# Side-chain replacements in a minibinder against a DUF488 domain-containing protein

The surface that the binder covers on this DUF488 domain-containing protein is assembled from helices, loops and a short stretch of strand, with aliphatic side chains lying among lysines and carboxylates. The binder has 66 residues and presents two helices.

Target sequence: MFLDKKEMRDMLKIKRIYDPVEKDDGIRILVDRLWPRGVRKDKVDVWLKDIAPSDELRTWFNHDPNKWEEFKKKYFEELSKNPKLDILLQLIKKGENVTLLYTSKSPYNNAVALKEFLDKIFKAS

Starting binder: NEDEEEEEEEEDEKQIRRFFLIVLFRRLAQEIKVALIENGIGISDDEFFLIARKIQFFVIDKLEAQ

The two are predicted to dock like this:
């Protein structure tokens, strides 16, 4: 009946958009601001581009590992003020599996940061 | 200004509607899968997933085009 906080975190994963679609992906949400080249629309259930870091933050960061902690701090500030966060939270709270899709090959990417932010929300609630 | 706020709010409503439709179709697809199994129609989970996903995108795209 109730999903506990650990179960909600386990229903949320991240995945590169170029990896195969799997049935346990659940609702597939693209969280990049730009649509990736060569990707068909049927790979993405919801394109939530406005949850992505601002263009200014993305350009400043440019996946630089030395800027990772500062990037996360700035991105979390953007997320805390972003009305699109509610849409994403509603998807997760409905009990569906959710996969956040991203394009970058870098382990220092916006989807990792977004998942960290959401995990903190579920832990603190 | 005001036009940008209206476009942003309209886009929010479309995204919420799309989310609802996706959840609805996933639940209906599960019901159909059970009915197929109960009536002895053999279809693997993977085959059903692919078919259901194609139908989902087709129907939702048609509904959003209205």
């Amino acid at each position: 009946m109730f999903l506990d906080k650990k179960e909600m975190r386990d229903m949320l994963k991240i995945k590169r958009i170029y990896d195969p679609v799997e049935k346990d992906d659940g609702i597939r949400i693209l969280v990049d601001r730009l649509w990736p080249r060569g990707v068909r629309k049927d790979k993405v259930d919801v394109w939530l581009k406005d949850i992505a870091p601002s263009d200014e933050l993305r350009t400043w960061f440019n996946h630089d590992p030395n800027k990772w902690e500062e990037f996360k701090k700035k991105y979390f500030e953007e997320l805390s003020k972003n009305p699109k966060l509610d849409i994403l939270l509603q998807l997760i709270k409905k009990g569906e599996n959710v996969t956040l899709l991203y394009t970058s090959k870098s382990p220092y990417n916006n989807a990792v940061a977004l998942k960290e932010f959401l995990d903190k929300i579920f832990k603190a609630s | 200004n005001e036009d940008e706020e209206e476009e942003e709010e309209e886009e929010d409503e479309k995204q919420i509607r799309r989310f609802f439709l996706i959840v609805l179709f996933r639940r209906l697809a599960q019901e159909i899968k059970v009915a197929l199994i109960e009536n002895g129609i053999g279809i693997s989970d993977d085959e059903f997933f692919l078919i259901a996903r194609k139908i989902q995108f087709f129907v939702i795209d048609k509904l959003e085009a209205q």

All structures and outcomes here are computed rather than measured, with binding judged from predicted complexes. Each step modifies the parent sequence, meaning the best design so far, and its replacements are carried forward only where stated.

1. With V23L/F49H, predicted affinity for the target falls. Position 23, in helix 1, gains a larger aliphatic side chain, while position 49, in helix 2, gains a more polar ring. Neither this variant nor the starting binder can be placed reliably on the target, so contacts cannot explain the loss.

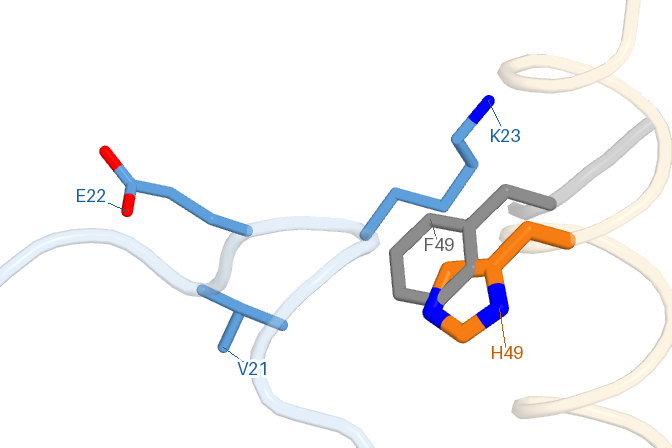
F49H near target V21, E22 and K23, with the old side chain gray, the new one orange and target residues blue. In every panel, a dashed line is a polar contact in that particular model; the text follows the consensus of the predictions, so the two can differ.

2. Set against the parent sequence, Q15Y/I37K ranks higher for predicted binding and is kept. The binder now settles into a defined position, with Y15 of helix 1 lying against target V46, L48, K84 and I87. K37 makes no lasting contact. An aromatic ring suits this largely aliphatic patch, making tyrosine the likelier contributor, although the replacements are not tested separately.

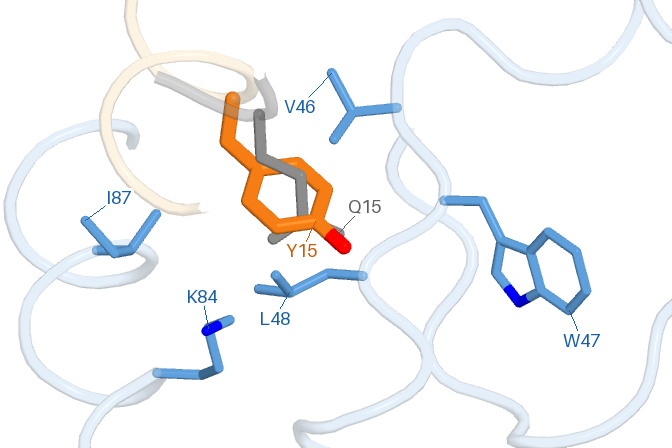
Q15Y among target V46, W47, L48, K84 and I87.

3. The modelled affinity of D46A/R53N appears far lower than that of the parent sequence. Both sites are in helix 2, where D46 forms a salt bridge with target K23. Binder R53, despite the nearby positive charge of target R28, rests on the target's V21, hydrogen-bonds to its D42 backbone and pairs with its D45. The short, neutral replacements can form neither salt bridge, which may be why the binder's placement becomes uncertain.

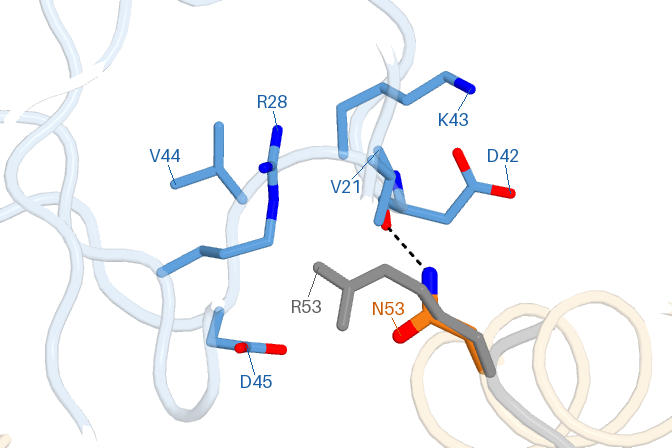
R53N with target V21, R28, D42 and D45.

4. D45N/F49V greatly destabilizes the predicted complex. In the parent sequence, binder D45 only grazes target K23, whereas F49 spreads across the target's V21, E22 and K23 loop. The variant has no dependable binding mode. Valine is probably too small to cover that loop, although the lost charge could also contribute.

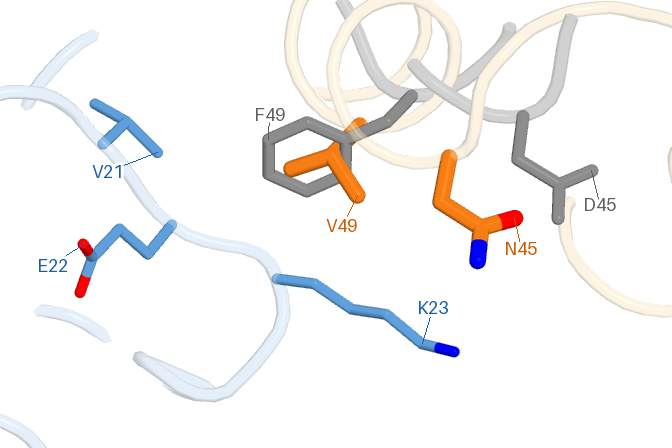
F49V and D45N beside target V21, E22 and K23.

5. We can expect R18Q to make binding much weaker. R18 reaches from helix 1 to donate a hydrogen bond to the backbone of target D45, and with glutamine the complex is no longer well defined. Glutamine can also donate hydrogen bonds, so arginine's reach or charge seems to matter.

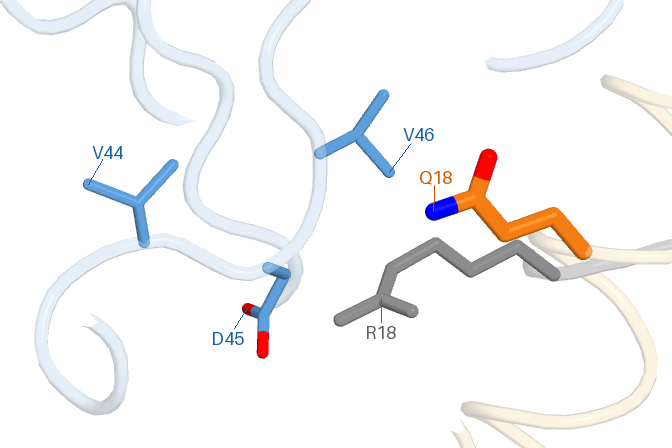
R18Q near target V44, D45 and V46.

6. As a result of D46L, the binder loses predicted affinity. The salt bridge to target K23 disappears, leucine finds no consistent partner, and binder K33 now lies near that same target lysine. An attraction has apparently given way to a repulsion.

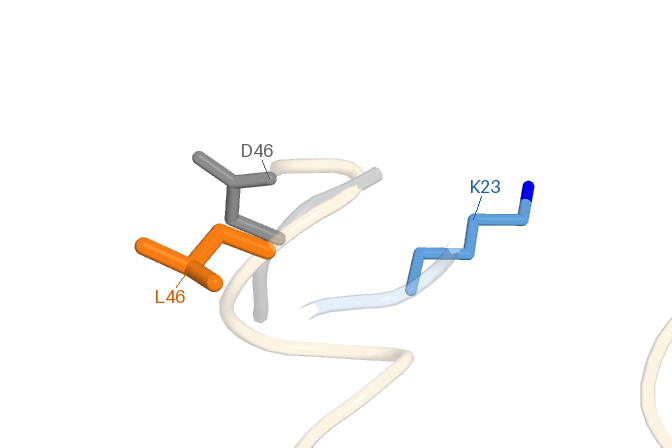
D46L alongside target K23.

7. Compared with the parent sequence, E8V/R18D ranks far lower for computed binding. E8 only brushes target P83, while R18 supplies the backbone hydrogen bond to target D45. The variant cannot be positioned with confidence. Aspartate cannot donate that bond and would face another carboxylate, so in light of step 5, R18D could account for the loss.

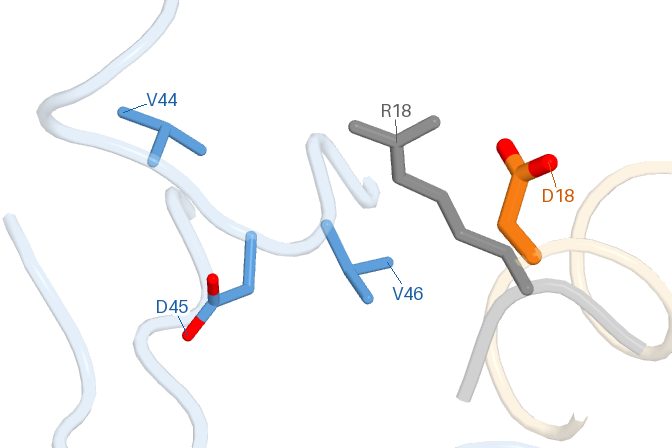
R18D near target V44, D45 and V46.

8. F19I appears to have higher predicted affinity than the parent sequence and is carried forward. On helix 1, phenylalanine contacts target I27, L91, K94 and E96, whereas isoleucine sits against target V46 and L91. Binder Y15 gains a hydrogen bond to the target's W47 backbone, F57 gains contact with target D45, and D12 shifts from target I87 toward K84, although I16 gives up some packing. The smaller, branched side chain may let both helices seat better.

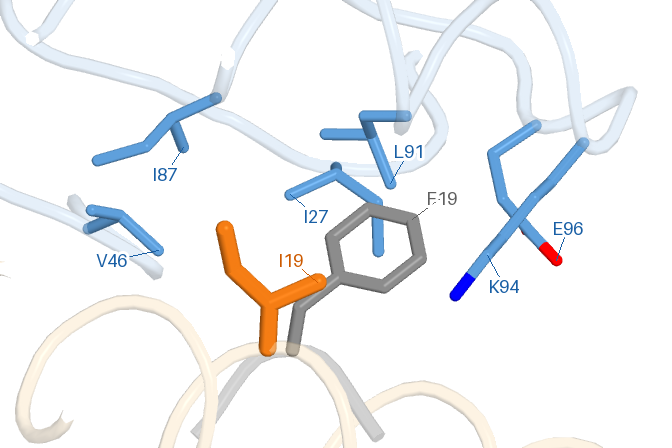
F19I among target I27, V46, I87, L91, K94 and E96.

9. The computed effect of F49H/F57L is a strongly destabilized complex. In the parent sequence, F49 covers the target's V21 to K23 loop, and F57, further along helix 2, lies over target D42, V44 and D45. No convincing arrangement survives the replacements. Histidine is more polar and leucine lacks a flat face, so either could spoil the packing.

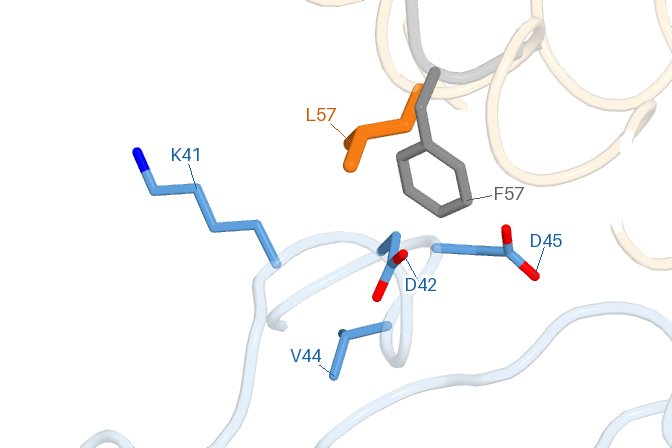
F57L with target K41, D42, V44 and D45.

10. There is reason to expect much weaker binding from E11Q/F57L. In helix 1, Q11 turns a like-charge approach to target D50 into a hydrogen bond, which looks favorable. L57, however, retains only target D42 among the ring's partners. Binder R26 also loses its hydrogen bond to the target's G26 backbone, while I22 picks up target I27. The missing ring is the more plausible cause.

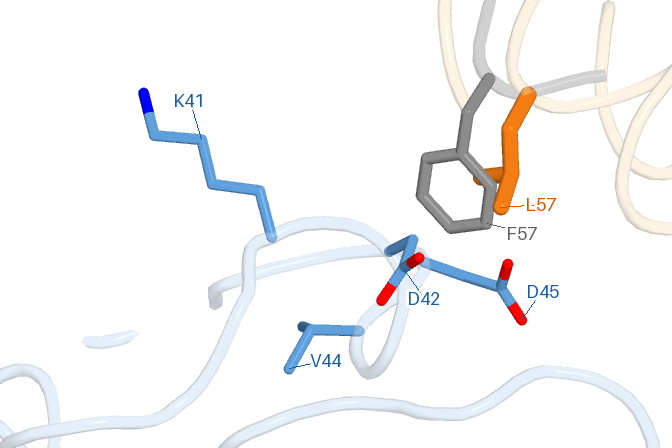
F57L, from the E11Q/F57L variant, beside target K41, D42, V44 and D45.

11. With R53M/F57A, much of the predicted affinity is lost. Methionine cannot reproduce arginine's salt bridge to target D45 or its hydrogen bond to the target's D42 backbone, and alanine removes the ring covering those same residues. The binder has no settled position, presumably because both replacements loosen its hold on one patch.

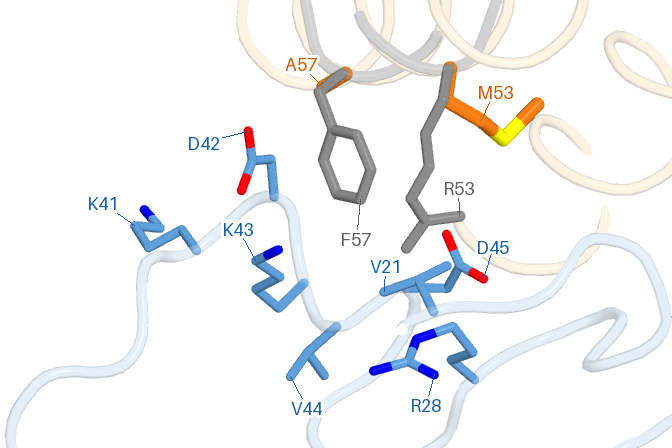
R53M and F57A with target V21, R28 and K41 through D45.

12. Judged against the parent sequence, E11Q/D12V ranks higher for modelled binding, and both replacements are retained. Q11 removes the negative charge near target D50 and now leans on and hydrogen-bonds to target K84. V12 gives up aspartate's salt bridge to that lysine but fits against both it and target I87. Reduced repulsion and added nonpolar contact may outweigh the lost ion pair. Finding E11Q in an improved variant also strengthens the case against F57L in step 10.

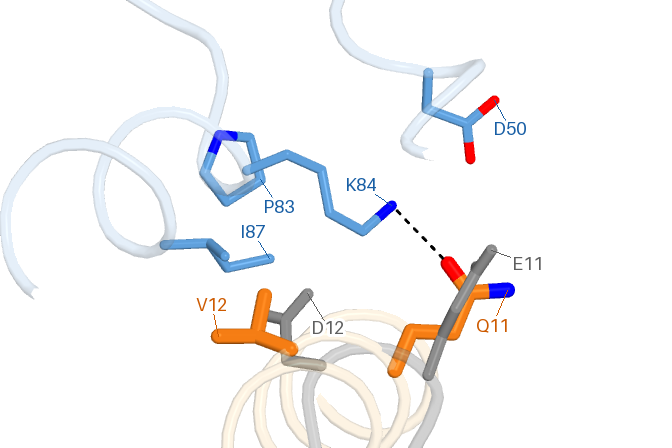
D12V and E11Q near target D50, P83, K84 and I87.

13. I16F/V23L shows higher computed affinity and becomes the parent sequence. Where I16 touches target I87, F16 also extends to Q90. Where V23 meets target E96, L23 also reaches I27. Both larger side chains seem to fill out the face of helix 1, though their shares cannot be separated. V23L also featured in the loss at step 1, but there it accompanied F49H in a different background.

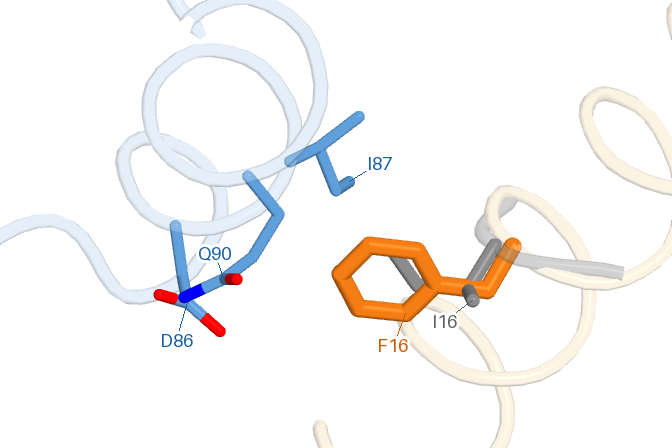
I16F beside target D86, I87 and Q90.

14. N1D/D45E leaves the predicted stability of the complex about the same and is not adopted. The binder's first residue has no persistent target contact in either form, and its position 45 only skims target K23 with either acid. Both sites appear peripheral.

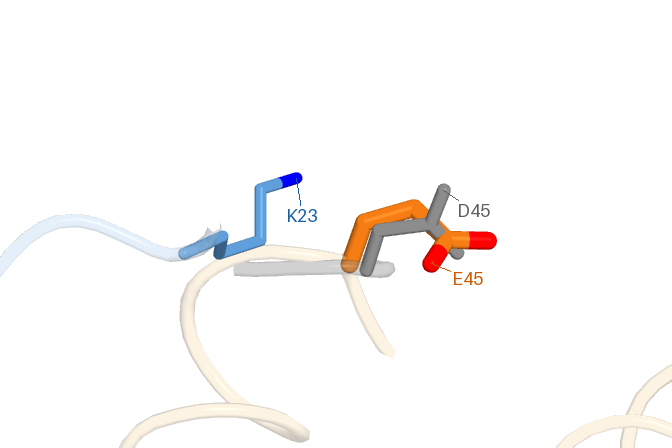
Binder replacement D45E near target K23.

15. R26N/R53K is expected to weaken binding greatly. R26, in helix 1, bonds to the target's G26 backbone and pairs with its D45, while asparagine does neither. K53 preserves the salt bridge to target D45 but loses arginine's contacts with target V21 and D42. Binder I19, Q56 and F57 also let go of target V46, D45 and V44, respectively. The arginines may brace this region in a way that a lone lysine cannot.

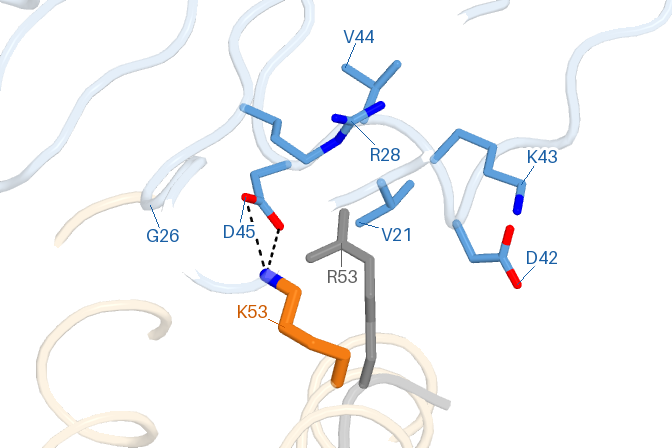
R53K with target V21, G26, R28, D42 and D45.

16. Following I22A/Q56M, predicted affinity drops sharply. In the parent sequence these residues approach target D45 from different helices, I22 through packing and Q56 through a hydrogen bond. Alanine lacks the bulk and methionine lacks the donor, and either deficit might explain why the variant finds no reliable placement.

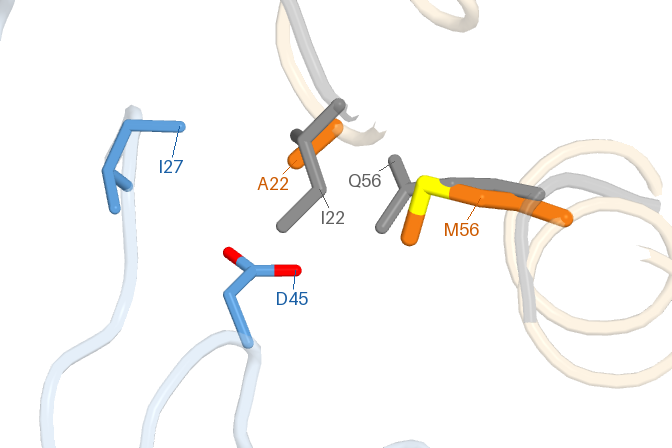
I22A and Q56M near target I27 and D45.

The best design is the one from step 13, which carries E11Q/D12V/Q15Y/I16F/F19I/V23L/I37K. It ranks far above the starting binder for predicted binding, and its interface is modelled with confidence.

Final binder: NEDEEEEEEEQVEKYFRRIFLILLFRRLAQEIKVALKENGIGISDDEFFLIARKIQFFVIDKLEAQ

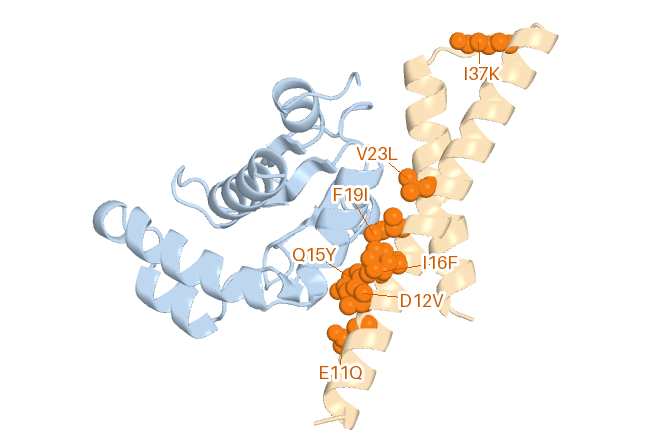
The whole final complex, with the target pale blue, the binder pale orange and side chains that differ from the start as orange spheres.

The predictions favor a binder whose first helix presents a fitted hydrophobic face to target I27, V46, L48, I87 and L91. That means tyrosine at binder position 15, supported by valine at 12, phenylalanine at 16 and leucine at 23, with neutral glutamine at 11 beside target K84. Shape appears to count as well as size, since isoleucine outperforms phenylalanine at 19.

They also favor surrounding target D45 with arginines at binder positions 18, 26 and 53, glutamine at 56 and isoleucine at 22. Helix 2 does best with phenylalanines at 49 and 57 and an aspartate at 46 facing target K23. Only the preferences at 18, 19 and 46 rest on single replacements, and the others are inferred from pairs. On this evidence, avoid shortening or neutralizing those arginines, shrinking the helix 2 rings or making them polar, and removing the acidic partner of target K23.